Client: The target is adenylyl-sulfate kinase from Actinomycetes: MLIAFAGLPGTGKSTLARLVARRLPAAYLRVDAAEAGLIEAGLAAGPAGVGAAGYLVTGRLAGSCLDAGVAVVADAVNPVAEAREGWRRIAAAKGVPLLFVEVTCSDTALHRRRVEARETDLPVLPVPSWQQVVEREYEPWEGDRLVIDNIGAPEPQVERILAAASSPR

The starting nanobody is: EVKLVESGGGLVQPGGSLRLSCAASGSGSNFVLMGWYRQTPGKQRDLVADILLGRLKSYGDSVKGRFTISRDNTKNTVYLQMNSLKPEDTAVYYCYGVNPRLKEYWGQGTQVTVSS

Here is the predicted structure of the unmutated complex.
């Protein structure tokens, strides 16, 4: 099974993704970690121009996990249709179910507070400002996904995701 | 308009060599990944080789040690050097590229035939 998360920085997407991966269990694959690794390896000068490569690297790792019978949780913003289609192609090629989970934060003040208080475990990547998050390209979704508005405790949302993963349609 | 134009295909004897080229042009042709797939009739396209960020090379298992991919960023061109060719390498070879928005582009294909 492949579970692909989507959502802007500061929505709590990564917190939910890690909890879901722990419960399955699944391999937790993070596009930002792949981007950081490419920069640290000297394959890119900085975050400019590396983003698409991070998706491509993470997608290959996801495919390898799925080939080994390991479920995957992919953690990325997935802002454009082409990024989202990448996960569909991987799941189809490996013959596994796919669940998209879009994480939102409808409480704008909470969302801003989360963005501005964010600490990074990947220091080679910039931490976005609130203005950068607001201005970020994020195309409207087409197609099926589970939408999680992450404004409360995480445990009920984790249970909703796990229930959807047990009955992928 | 993005274009990928392959060249260098043809007929070669077993054990021979060919060099394929794929020139990329047009607005949006600054690919993060370029490479080659091949297809025989009735089968899916198989990865032959690709090069990520002009630096990281990957090869299909059946061509490792025989094929070499390289990229000339100044000419926006990717090359596939094919050595020790076998009849099993006979296929249509397609150039492909992935741009910074993860959009995929494909060439029209070039025939490679390995036969006595």
């Amino acid at each position: 099974m492949l579970i692909a998360f989507a959502g802007l920085p500061g929505t709590g997407k990564s917190t939910l993704a890690r909890l879901v991966a722990r419960r399955l269990p699944a391999a937790y694959l993070r596009v930002d970690a792949a981007e950081a690794g490419l920069i640290e390896a000297g394959l890119a000068a900085g975050p400019a121009g590396v983003g698409a490569a991070g998706y491509l690297v993470t997608g290959r790792l996801a495919g390898s996990c799925l080939d080994a019978g390991v479920a995957v949780v992919a953690d990325a913003v997935n802002p454009v249709a082409e990024a989202r289609e990448g996960w569909r192609r991987i799941a189809a090629a490996k013959g596994v179910p796919l669940l998209f989970v879009e994480v939102t934060c409808s409480d704008t003040a909470l969302h801003r507070r989360r963005v501005e208080a964010r600490e990074t475990d990947l220091p080679v990547l910039p931490v976005p400002s609130w203005q950068q998050v607001v201005e970020r390209e994020y195309e409207p979704w087409e197609g099926d996904r589970l939408v999680i508005d992450n404004i409360g405790a995480p445990e009920p949302q984790v249970e909703r995701i796990l229930a959807a993963a047990s009955s992928p349609r | 308009e993005v274009k990928l134009v392959e060249s260098g295909g043809g007929l070669v004897q077993p054990g021979g060599s060919l060099r394929l080229s794929c020139a990329a042009s047009g607005s949006g042709s600054n690919f993060v990944l370029m490479g080659w797939y091949r297809q025989t009739p009735g089968k899916q396209r198989d990865l032959v080789a690709d090069i990520l960020l002009g630096r990281l090379k990957s090869y299909g298992d059946s061509v490792k040690g025989r094929f070499t991919i390289s990229r000339d960023n100044t000419k926006n061109t990717v090359y596939l050097q094919m050595n020790s060719l076998k009849p099993e390498d006979t296929a249509v070879y397609y150039c492909y590229g992935v741009n910074p928005r993860l959009k995929e582009y494909w060439g029209q294909g070039t025939q490679v035939t390995v036969s006595s």

Consultant: Every structure and outcome here is computed rather than measured.

Client: Numbering sequentially along each chain, what comes of the first step, L53F, R55S, S58Q and E104W in the binder?

Consultant: The modelled interface deteriorates sharply, leaving no reliable pose. In the starting design, our template, CDR2's Leu53 rests against target Leu38 and Ala53, and Arg55 hydrogen-bonds to the target's Gly42 backbone. In CDR3, Glu104 forms a salt bridge with target Arg89, which tryptophan cannot do. No single edit can be blamed.

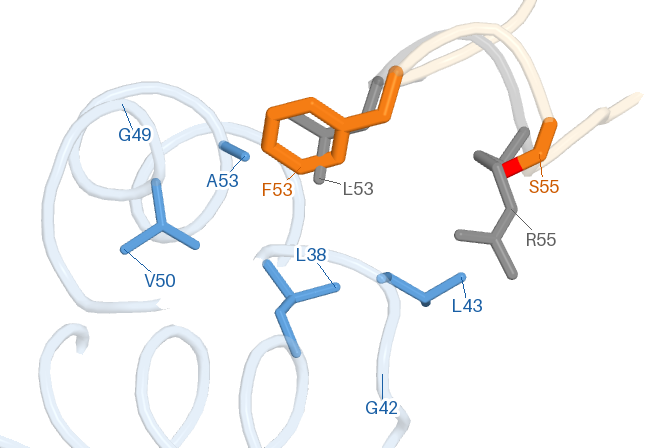
L53F and R55S overlaid on the template's pose near target Leu38, Gly42 and Ala53, with old side chains gray, new ones orange and target residues blue. Dashes in these pictures mark polar contacts in a single prediction; the description keeps to bonds found in a majority of the models.

Client: What about L52M, V98T and R101H?

Consultant: That comes out behind in the prediction. Met52 extends leucine's contact with target Ala53 to Leu56 and Val57, but Thr98 loses valine's hold on target Leu56. His101, shorter than arginine and mostly neutral, gives up salt bridges to target Glu82, Glu137 and Glu139, probably outweighing the added packing.

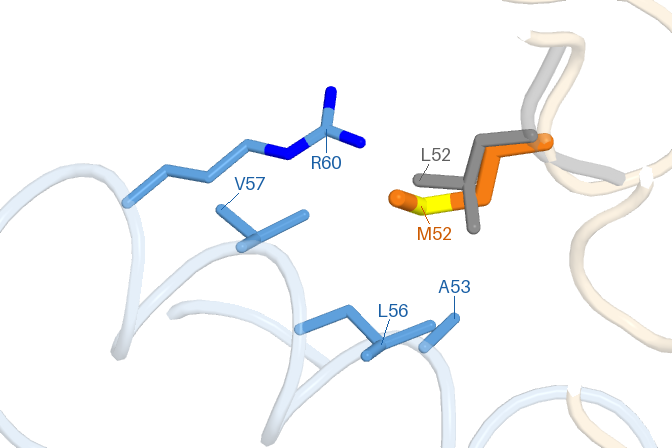
L52M beside target Ala53, Leu56 and Val57.

Client: And D50S, S58N, R101K and L102E?

Consultant: The prediction puts it far behind, with no dependable placement. Serine cannot keep Asp50's salt bridge to target Arg60. The binder's Leu102 nestles among target Ala52, Tyr55, Leu56, Glu82 and Ala83, so glutamate there would plausibly bury a charge beside another acid.

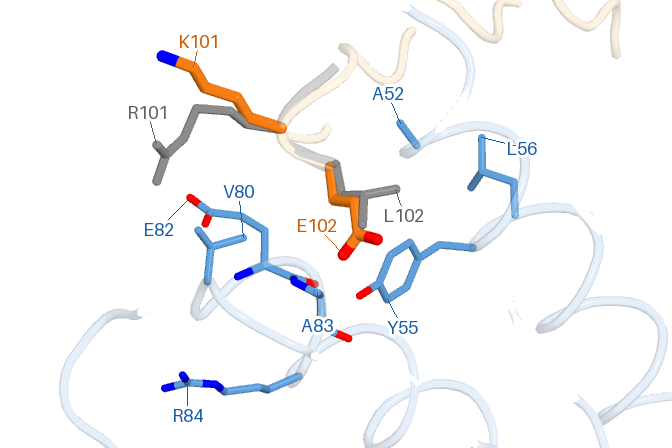
L102E and R101K overlaid on the template's pose near target Tyr55, Leu56 and Glu82.

Client: How do L52V, L53Y, V98D and L102M fare?

Consultant: The modelled interface deteriorates greatly, and the pose becomes uncertain. All four original residues make nonpolar contacts. Aspartate may be unwelcome beside target Leu56, and tyrosine too bulky by target Leu38 and Ala53, though these remain inferences.

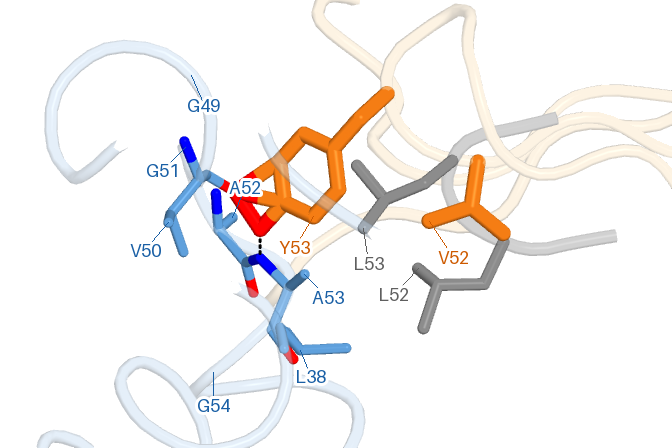
L53Y and L52V near target Leu38 and Ala53.

Client: Next are D50E, N99L and L102H.

Consultant: They come out behind in the prediction. Glu50 keeps the bridge to target Arg60, and Leu99, like asparagine, only grazes target Ala52. His102 trades target Leu56 for Val80. Pro100 gains a backbone hydrogen bond to target Ala52, and Leu53 reaches target Leu43, but a more polar residue at 102 may cost more.

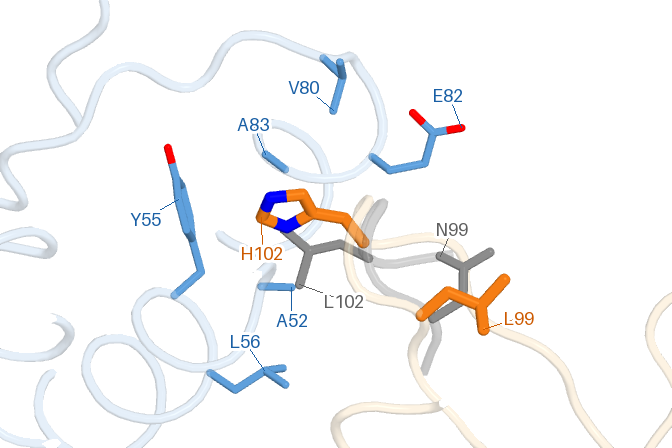
L102H and N99L near target Ala52, Leu56 and Val80.

Client: What happens with L53K, R55H, S58P and N99D?

Consultant: The design falls far behind in the prediction and finds no convincing pose. Lys53 brings charge to leucine's nonpolar contact, His55 may not reach target Gly42 as arginine does, and Pro58 could distort the binder's backbone.

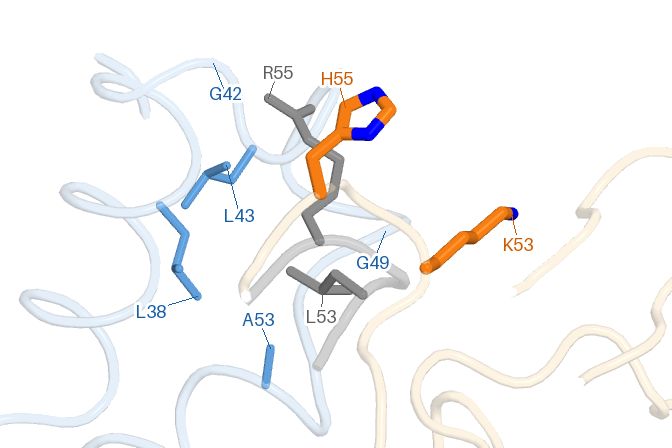
L53K and R55H near target Leu38, Gly42 and Leu43.

Client: And S58Q, V98I and R101H?

Consultant: The modelled interface deteriorates. Gln58 hydrogen-bonds to target Arg60, which serine only brushes, and Ile98 keeps the contact with target Leu56. But His101 again forfeits the salt bridges, a likely cost, while Leu102 slips off target Leu56 and Glu82.

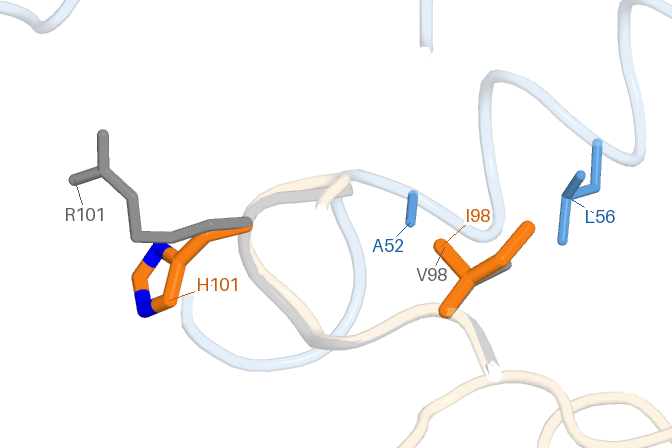
R101H and V98I near target Ala52 and Leu56, with the template overlaid on the new pose.

Client: What do V32L, D50N and R55Y do?

Consultant: They come out far behind in the prediction, without a trustworthy pose. Val32 in CDR1 sits against target Ala52, where leucine might crowd. Asn50 keeps aspartate's shape but lacks its charge for target Arg60, and Tyr55 puts a rigid ring where a flexible chain reaches target Gly42.

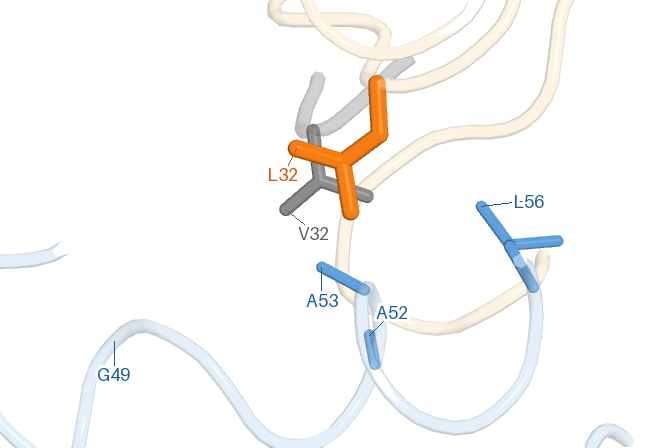
V32L near target Gly49, Ala52 and Ala53.

Client: How about R55K, K57T and E104Q?

Consultant: The modelled interface improves, and this becomes the template. Lys55 preserves arginine's hydrogen bond to target Gly42 and its packing on target Leu43, which Leu53 now touches too. Position 57 makes no lasting contact either way, and Gln104 loses the bridge to target Arg89. These contacts do not readily explain the gain.

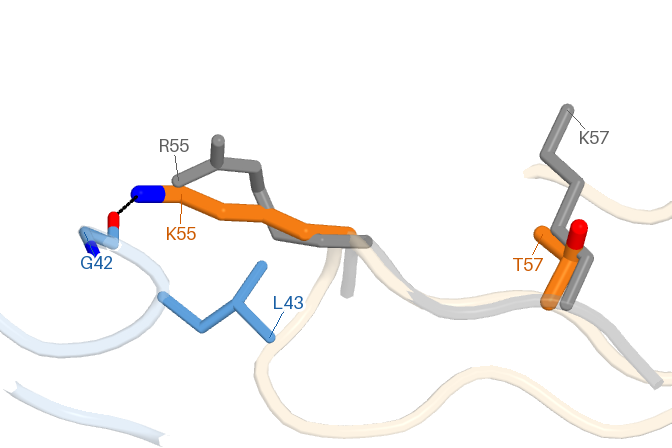
R55K and K57T with target Gly42 and Leu43.

Client: From there, what about L33A, L52M and R101S?

Consultant: The modelled interface deteriorates substantially. Ala33 hardly reaches target Leu56, which leucine covers, and Ser101 loses the salt bridges to target Glu137 and Glu139. Met52 adds contact with target Leu56, apparently too little to compensate.

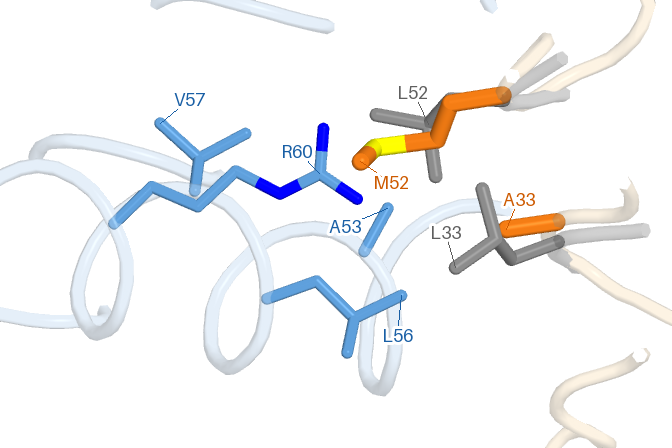
L52M and L33A near target Ala53 and Leu56.

Client: And D50W, Y96T and Q104W?

Consultant: That trio comes out behind in the prediction. Trp50 gives up the salt bridge to target Arg60, Thr96 loses tyrosine's faint contact with it, and Ser58's hydrogen bond to it in the template disappears. Trp104 merely skims target Leu56 and Arg89. Leaving target Arg60 without these partners is the likely cost.

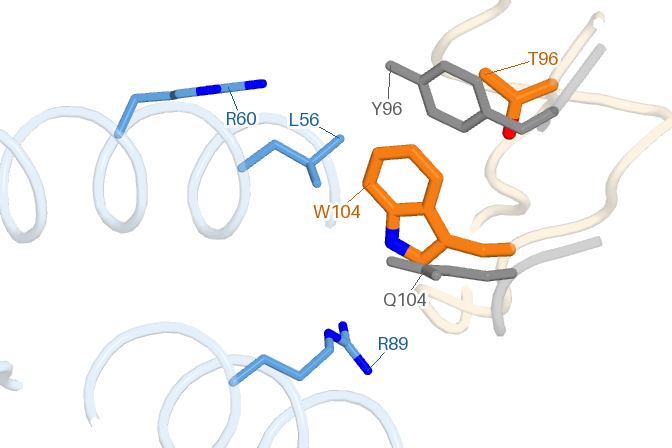
Q104W and Y96T near target Leu56, Arg60 and Arg89.

Client: What follows from S58A, P100N and L102F?

Consultant: The modelled interface deteriorates. Ala58 lacks the hydroxyl that bonds to target Arg60, while Asn100 stays as peripheral as proline. Phe102, like histidine earlier, exchanges target Leu56 for Val80, suggesting that rings sit differently here. Lys103 gains a bridge to target Glu82, but Arg101 loses its bridge to target Glu139.

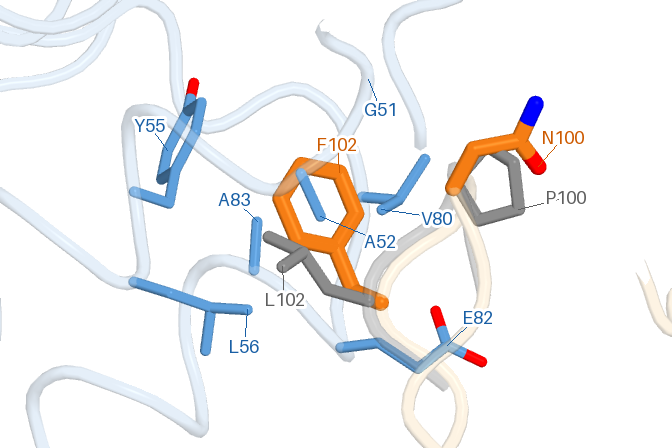
L102F and P100N near target Ala52, Leu56 and Val80.

Client: What of F31M, L52I, P100E and Q104D?

Consultant: This comes out ahead in the prediction and becomes the template. Ile52 packs against target Arg60 instead of Ala53, and Asp104 restores a salt bridge to target Arg89. Met31 has no persistent contact, Glu100 just grazes target Ala52, and Val98 leaves target Leu56. The new packing and charge pair are plausible contributors, though neither is isolated.

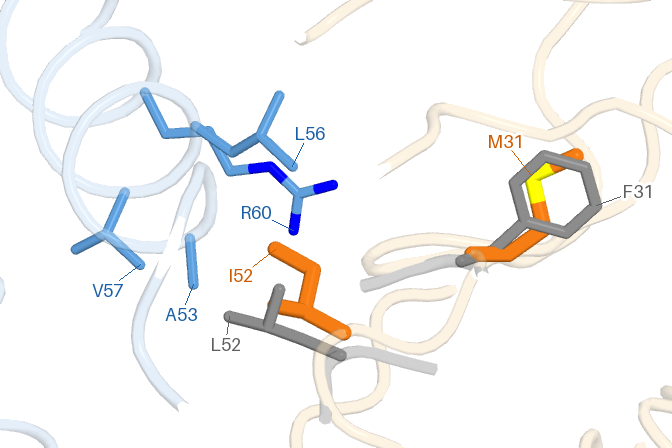
L52I and F31M with target Ala53 and Arg60.

Client: How do I52L, T57K and E100P compare?

Consultant: With those reversions the modelled interface deteriorates. Leu52 returns from target Arg60 to Ala53, Lys57 makes no stable contact, and Pro100 only brushes the target. Asp104 is retained, so it does not seem to account for the template's advantage alone.

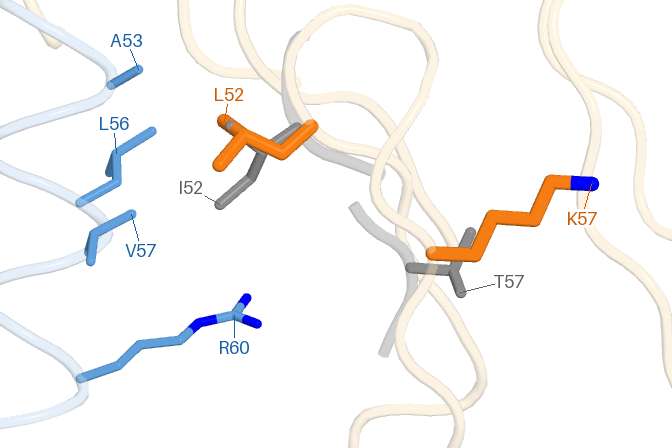
I52L and T57K with target Ala53 and Arg60.

Client: And S58G, Y96F and R101G?

Consultant: They land far behind in the prediction. Gly58 loses the hydrogen bond to target Arg60, Phe96 loses a marginal contact with target Arg89, and Gly101 has no side chain to pair with target Glu137 and Glu139. Glycines may also loosen the loops. Val98 regains target Leu56, without rescuing the design.

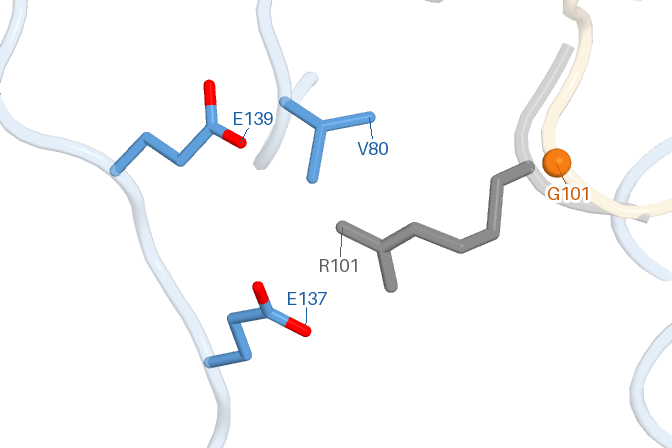
R101G near target Val80, Glu137 and Glu139.

Client: What about I52L, E100P and D104E?

Consultant: The modelled interface deteriorates. Glu104 keeps the bridge to target Arg89, Pro100 stays marginal, and Leu52 again swaps target Arg60 for Ala53. Both steps that revert 52 and 100 lose ground, suggesting that Ile52, Glu100 or both help. The contacts point more toward isoleucine.

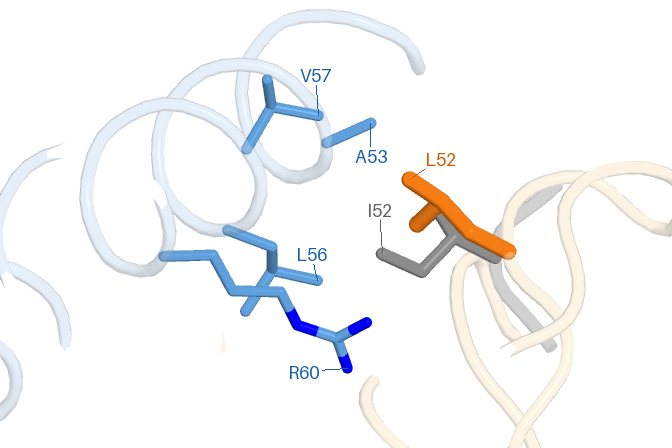
I52L beside target Ala53 and Arg60.

Client: How do L53F, K103R and D104N turn out?

Consultant: Far behind in the prediction, with no settled pose. Arg103 alters a residue lying against target Glu82, and Asn104 removes the charge facing target Arg89. Since the earlier Gln104 design holds its pose without that charge, suspicion falls more on Phe53 fitting poorly by target Leu38 and Ala53.

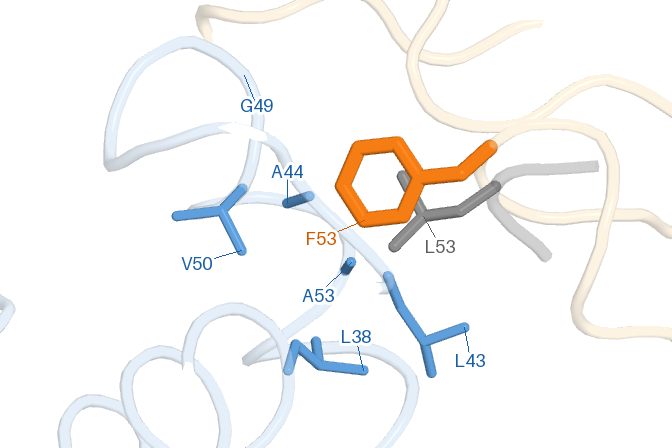
L53F near target Leu38, Leu43 and Ala53.

Client: And D50N, L53I, R101H and L102T?

Consultant: The modelled interface deteriorates severely, and no pose is credible. The edits remove the charges facing target Arg60, Glu137 and Glu139, and replace two well-packed leucines with residues that branch closer to the backbone. Their effects cannot be separated.

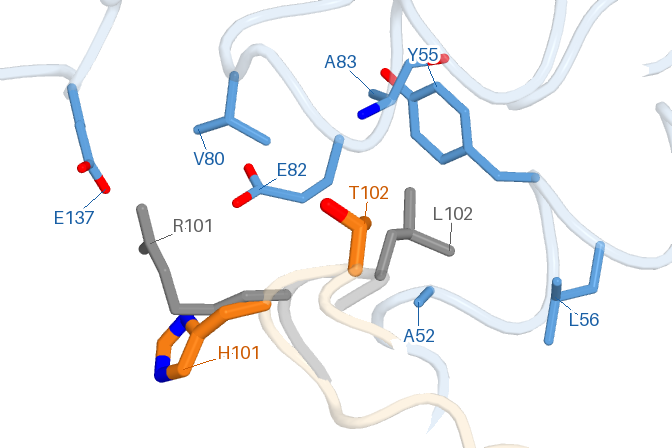
L102T and R101H overlaid on the template's pose near target Tyr55, Glu82 and Glu137.

Client: Which design is best overall?

Consultant: The template carrying F31M, L52I, R55K, K57T, P100E and E104D. It comes out far ahead of the start in the prediction, though its modelled interface is only moderately confident.

Its sequence is: EVKLVESGGGLVQPGGSLRLSCAASGSGSNMVLMGWYRQTPGKQRDLVADIILGKLTSYGDSVKGRFTISRDNTKNTVYLQMNSLKPEDTAVYYCYGVNERLKDYWGQGTQVTVSS

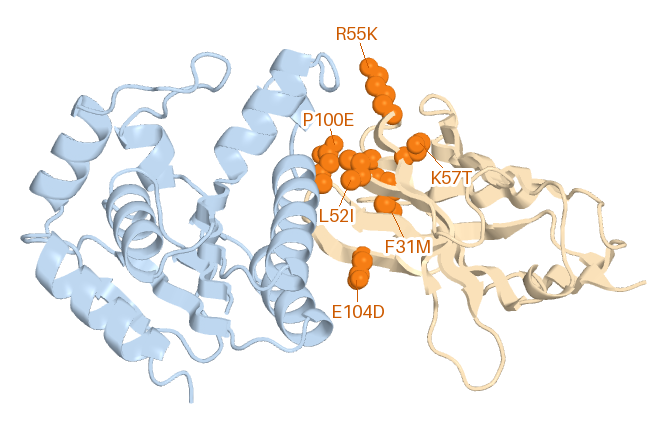
The final complex, with the target pale blue, the binder pale orange and side chains that differ from the start as orange spheres.

Client: So what does this target want from a binder?

Consultant: The predictions favor aliphatic packing flanked by matched charges. Binder Leu33 and Leu102 cover target Leu56, with Leu102 also reaching Ala52, Tyr55 and Ala83. Binder Leu53 fits against target Leu38 and Ala53. At target Leu43, the binder offers Leu56 and a long, flexible Lys55 that also bonds to target Gly42.

Around that core, they favor Arg101 for target Glu137 and Glu139, and Asp50, Ile52 and a hydrogen-bonding Ser58 for target Arg60. Asp104 suits target Arg89, although one improved design manages without that bridge.

Because edits always come in groups, the cautions are inferences. The predictions disfavor rings or charges at binder positions 53 and 102, and even conservative swaps there appear only in designs that fall behind. So does every replacement of Asp50 or Arg101, and extra packing elsewhere never makes up the loss.